The target was a lipocalin-like domain-containing protein from a Marinimicrobia bacterium.

Target sequence: MKLFTILFTLMMMSCTISNESVINGAWQYVSGNYKSDDSTTNITSDDVKSIKIYSNNHYSLITQFVSSDNFFAHSGLFNLDGESYTESFKIHKNTEKIGKSETFRYELNNNQLIISNDYMREVWEKIEE

Starting minibinder: MTPAEKAEALVRAARVLMEEVYRTGDPELEKGLFMALKALAREFPETFREVAGEIRELWKDRPEEAEKLLHGAKVEAIDER

All the structures and binding effects that follow were predicted by computer, not measured in a laboratory.

We begin with G72L/D79Y, in the binder's fourth helix, where Gly72 grazed the target's Ser67 and Asp79 lay against its Phe65. The predicted effect was positive, and this variant became the reference. Leu72 only brushed the target's Asp47 and Ser67, but Tyr79 reached across Ile43, Val48, Thr63, Phe65 and Phe72. Replacing a charge with a ring probably suited that greasy patch, though the two mutations were not separated.

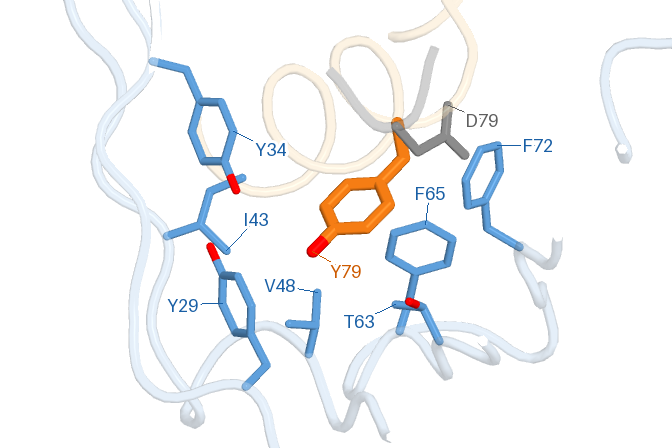
D79Y near the target's Ile43, Val48 and Phe65, with the old side chain gray, the new one orange and target residues blue. In every panel, a dashed line is a polar contact in that particular model; the text follows the consensus of the predictions, so the two can differ.

R49K, in the third helix, replaced an arginine that formed a salt bridge with the target's Asp38. The predicted effect was neutral, so the reference stayed. Lys49 found no lasting partner, and the binder's Lys31 lost its bridge to the target's Asp69, suggesting that neither charge pair contributed much.

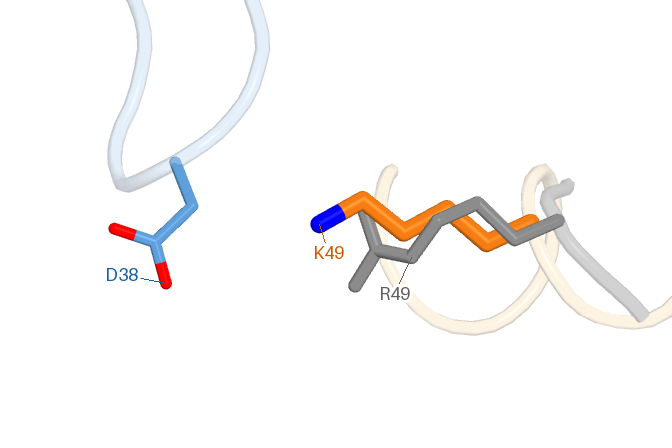
R49K beside the target's Asp38.

Y79L exchanged the tyrosine on the target's hydrophobic patch for a smaller, branched side chain. Here the predicted effect was strongly positive, and leucine was carried forward. It nestled against the target's Tyr34, Ile43, Val48 and Phe65. The binder's tail gained contacts too, Glu80 with the target's Phe65 and Phe72, and Arg81 through a backbone hydrogen bond to His92. Leucine probably fitted the patch better and let the tail settle.

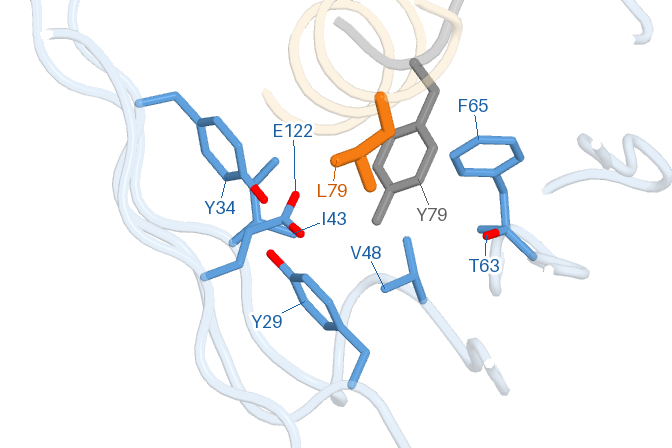
Y79L among the target's Tyr34, Ile43, Val48 and Phe65.

E80R reversed a charge in that tail. Glu80 had rested on the target's Phe65 and Phe72, with a hydrogen bond to Asn70, a salt bridge to Lys93 and a backbone hydrogen bond to Asn94. The mutation had a negative predicted effect and was dropped. Arg80 kept the packing and the backbone bond, but put a positive charge beside Lys93. Repulsion may have unsettled its neighbors, since the binder's Glu76 lost its bond to Asn70, and Arg81 its links to the target's His92 and Glu122.

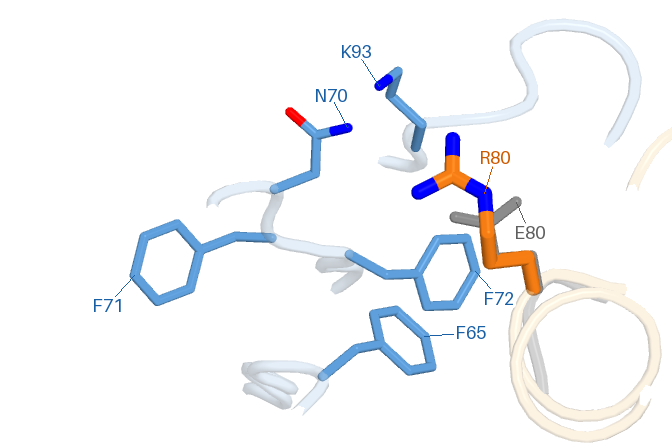
E80R with the target's Phe65, Asn70, Phe72 and Lys93.

In K38H/R49Y/E76D/L79F, the outgoing Lys38 had skimmed the target's Asn70, Arg49 had paired with Asp38, and Leu79 had filled the hydrophobic patch. Glu76 had lain on the target's Phe65 while hydrogen bonding to Ser68 and Asn70. The predicted effect was strongly negative, and the binder could not be placed reliably. A shorter reach at 76 and extra bulk at 79 were plausible causes, but there were no trustworthy contacts to check.

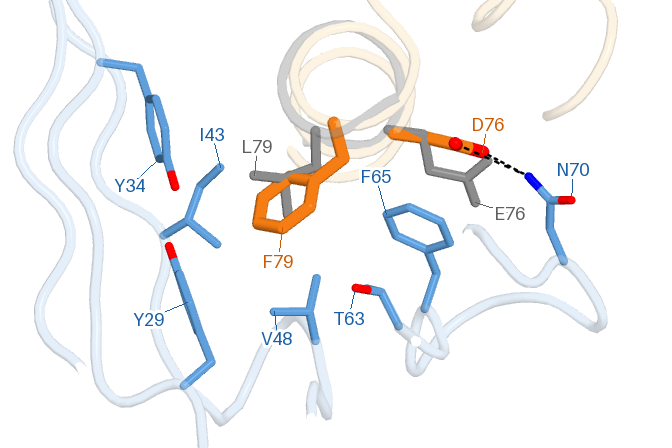
L79F and E76D near the target's Ile43, Phe65 and Asn70.

A36V enlarged a second-helix alanine that had no regular contact with the target. Its predicted effect was negligible, and it was not kept. Valine also stayed clear of the interface.

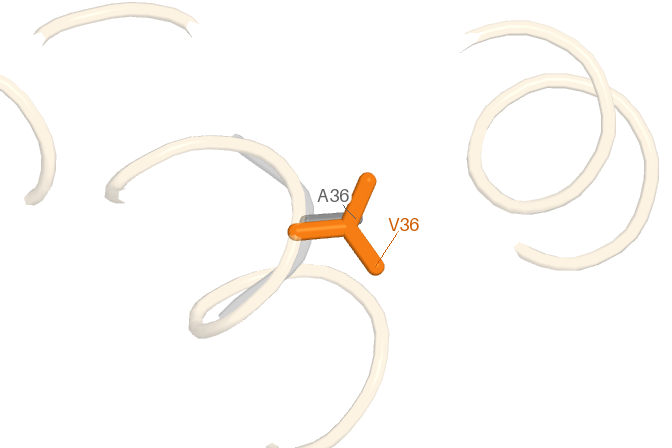
A36V, with no target residue close enough to draw.

E30R flipped a charge in the same helix, at a glutamate without a steady target partner. The prediction was essentially unchanged, as was the reference. Arg30 found no partner either, so charge here seemed to matter little.

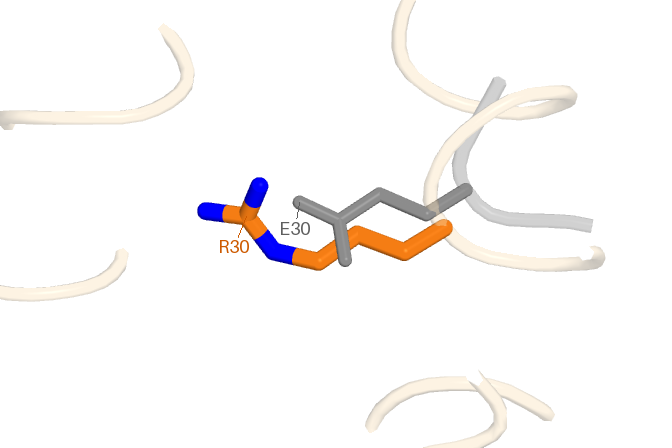
E30R, with no target residue within drawing range.

With L72K, lysine replaced a leucine that by now leaned on the target's Asp47 and Ser67. The predicted effect was neutral, and leucine stayed. Lys72 just reached Ser67 and formed no salt bridge with Asp47, so the leucine's packing had apparently been worth little.

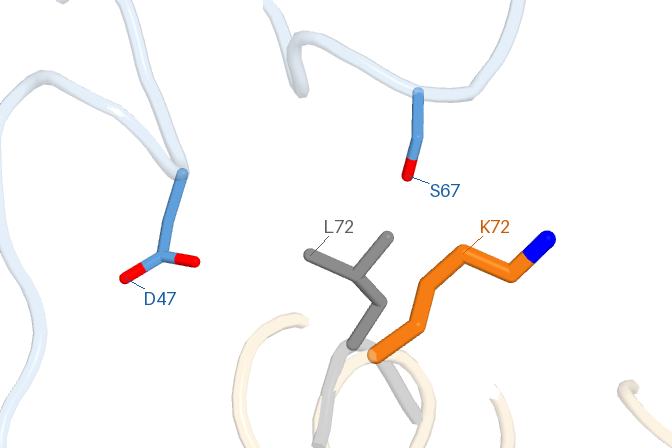
L72K beside the target's Asp47 and Ser67.

V16T/A39G/T47V/L72G changed that same leucine, along with one residue in each of the first three helices, none of the three in steady contact with the target. Together they had a positive predicted effect, and all four entered the reference. Gly72 merely grazed the target's Ser67, and the other three still made no lasting contact. Elsewhere, the binder's Lys74 came to rest on the target's Thr41, and Glu76 on Asn70. The fourth helix may have seated differently, but the contacts did not reveal which mutation helped.

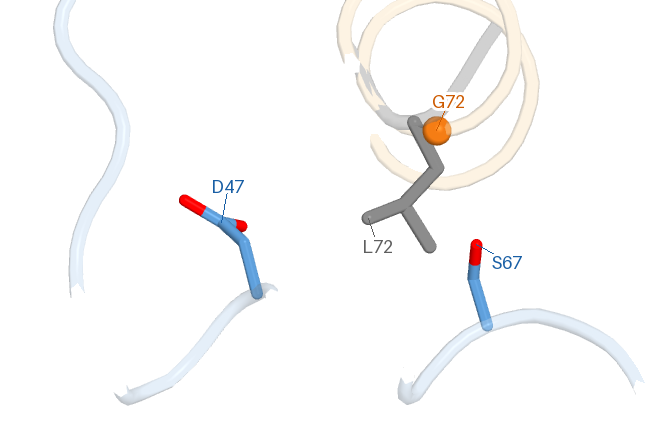
L72G next to the target's Asp47 and Ser67.

Next came H71R/E76A/I78Y/R81Q. The binder's His71 had hydrogen bonded to the target's Asp47, Glu76 to Ser68 and Asn70, and Arg81, through the backbone, to His92. Ile78 had sat against the target's Tyr34, Thr41 and Ile43. This set was strongly negative in its predicted effect. Arg71 gained a salt bridge to Asp47 and a bond to the backbone of the target's Asn42, while Tyr78 bonded to Ser39 but left Ile43. Ala76 kept only its packing on Phe65, and Gln81 lost His92. The new polar contacts apparently could not repay those losses.

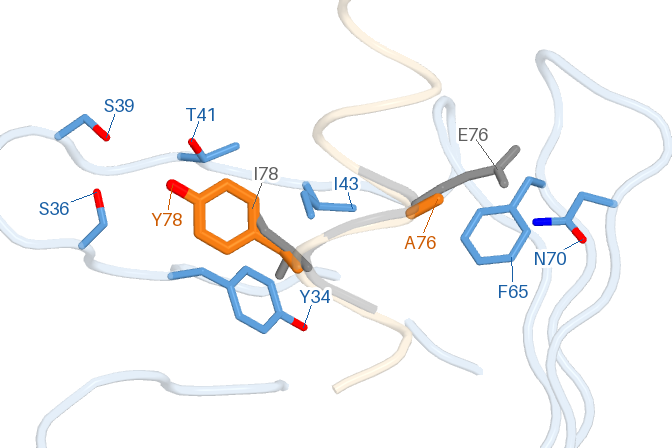
I78Y and E76A with the target's Tyr34, Ser39, Ile43, Phe65 and Asn70.

L79F, on its own, replaced the leucine lying among the target's Tyr34, Ile43, Val48 and Phe65. The predicted effect was negative, so leucine remained. Phe79 gave up Tyr34 and reached the target's Tyr29 and Thr63, while the binder's Glu76 lost its packing on Asn70, and Glu80 on Phe65. Like tyrosine before it, the ring touched more residues than leucine but probably crowded its neighbors out of position.

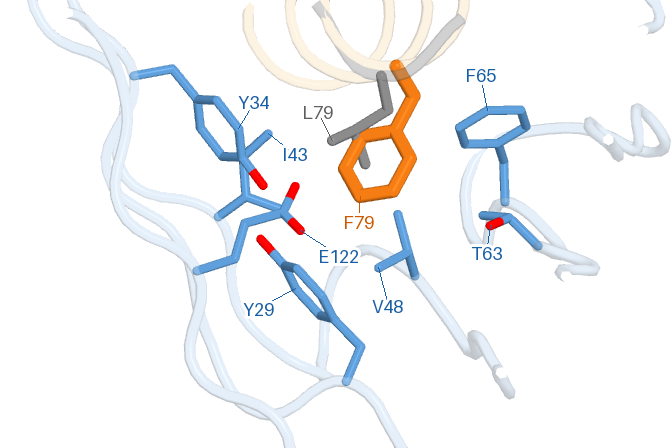
L79F among the target's Tyr29, Tyr34, Ile43, Thr63 and Phe65.

G72A/L79F/E80H/R81V altered that leucine, the glycine near the target's Ser67, and both tail residues, which had held Asn70, His92, Lys93 and Asn94. The result was a large negative predicted effect. Ala72 still only brushed Ser67, and Phe79 lost both Tyr34 and Ile43. His80 kept the backbone bond to Asn94 but lacked the salt bridge and the Asn70 bond, and Val81 let go of His92. A loosened tail probably added to the cost of the ring.

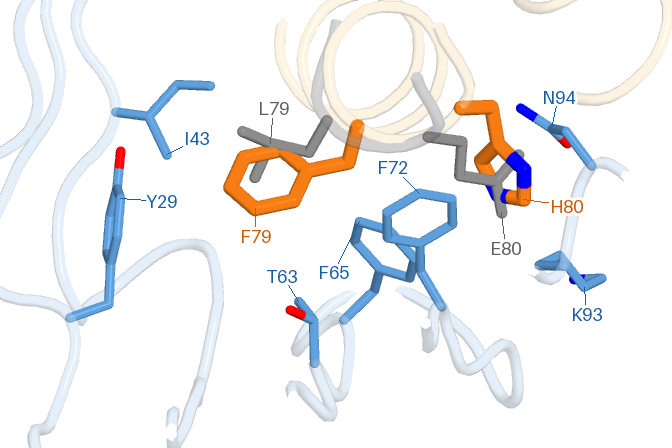
L79F and E80H near the target's Phe65, Phe72, Lys93 and Asn94.

F34I/V75A/E76D/E80L involved both glutamates that bonded to the target's Asn70. It also changed the binder's Phe34, which skimmed the target's Ser67, and Val75, which sat against Ile43, Asp47 and Phe65. The predicted effect was sharply negative, with no dependable binding arrangement. Shrinking the valine while disturbing both acids may have removed too much support, though no single mutation could be blamed.

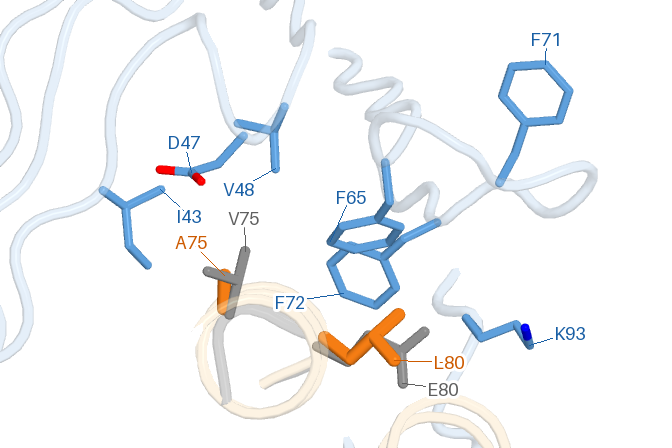
E80L and V75A with the target's Ile43, Phe65, Phe72 and Lys93.

K38E/R49K/V75R/R81Q changed the same valine and three basic binder residues, which had met the target's Asn70, Asp38 and His92, respectively. The predicted effect proved strongly negative. Glu38 had no steady partner, Lys49 kept the Asp38 bridge, and Gln81 lost the backbone bond. Arg75 formed a salt bridge with the target's Asp47 but left Phe65, and the binder's His71 lost its own bond to Asp47. A long, charged side chain probably suited this largely hydrophobic spot poorly, although it was not tested alone.

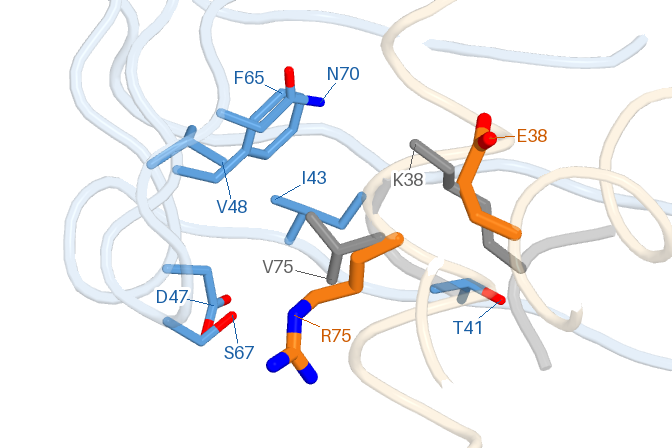
V75R and K38E near the target's Ile43, Asp47, Phe65 and Asn70.

E76N/E80L removed the two acids that between them engaged the target's Ser68, Asn70, Lys93 and Asn94. Those mutations had a large negative effect in the prediction. Both new residues still lay on the target's Phe65, and Asn76 bonded to Ser67, but all the glutamates' polar links were gone. Packing alone seemed insufficient beside these target loops.

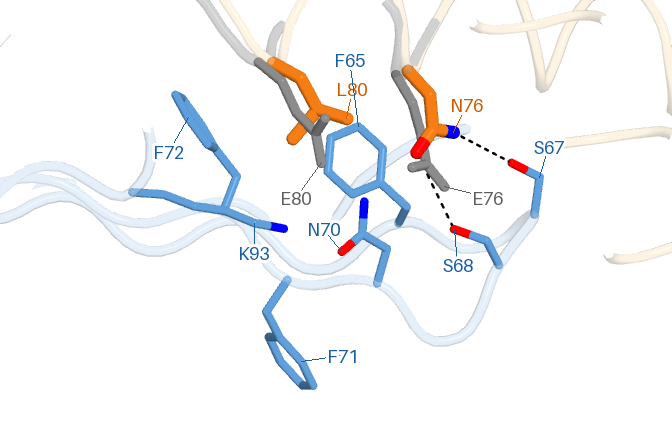
E80L and E76N with the target's Phe65, Ser67, Asn70 and Lys93.

In E76S/R81W, the residues replaced were the glutamate bonded to the target's Ser68 and Asn70 and the arginine linked to His92. The predicted effect was negative, and the reference stood. Trp81 preserved the backbone bond, whereas Ser76 kept only its contact with the target's Phe65. That pointed to the shortened side chain at 76 as the likelier cause.

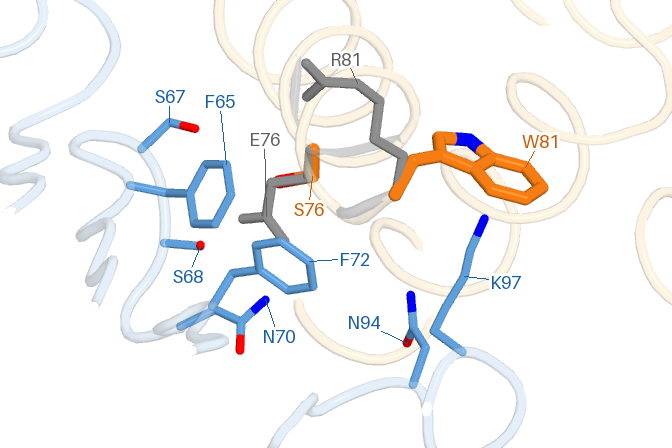
E76S and R81W near the target's Phe65, Ser68, Asn70 and Asn94.

The best design was therefore the starting binder with V16T/A39G/T47V/D79L, position 72 having returned to glycine. Its interface was modelled with confidence, and the overall predicted effect was strongly positive.

Final sequence: MTPAEKAEALVRAARTLMEEVYRTGDPELEKGLFMALKGLAREFPEVFREVAGEIRELWKDRPEEAEKLLHGAKVEAILER

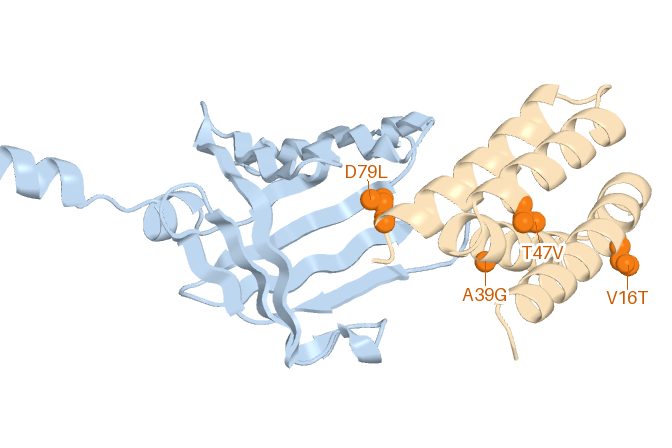
The final complex, with the target pale blue, the binder pale orange and side chains that differ from the start as orange spheres.

So what did this target want? The predictions favored a binder whose fourth helix laid compact hydrophobic side chains, Val75, Ile78 and Leu79, on the target's Tyr34, Ile43, Val48 and Phe65. The evidence was clearest at 79, where leucine beat both aromatic rings. They also favored glutamates at 76 and 80, long enough to lie across Phe65 and still reach polar partners: the target's Ser68 and Asn70 for the first, Asn70 and Lys93 for the second. The binder's His71, Lys74 and Arg81 completed the edge, at the target's Asp47, Thr41 and His92, while the substitutions tried alone at binder positions 30, 36, 49 and 72 made little difference.

The predictions argued against a ring at 79 and a positive charge at 80. Less directly, because the mutations came in groups, they also disfavored shortening Glu76 or trading the packing of Val75 and Ile78 for new polar contacts.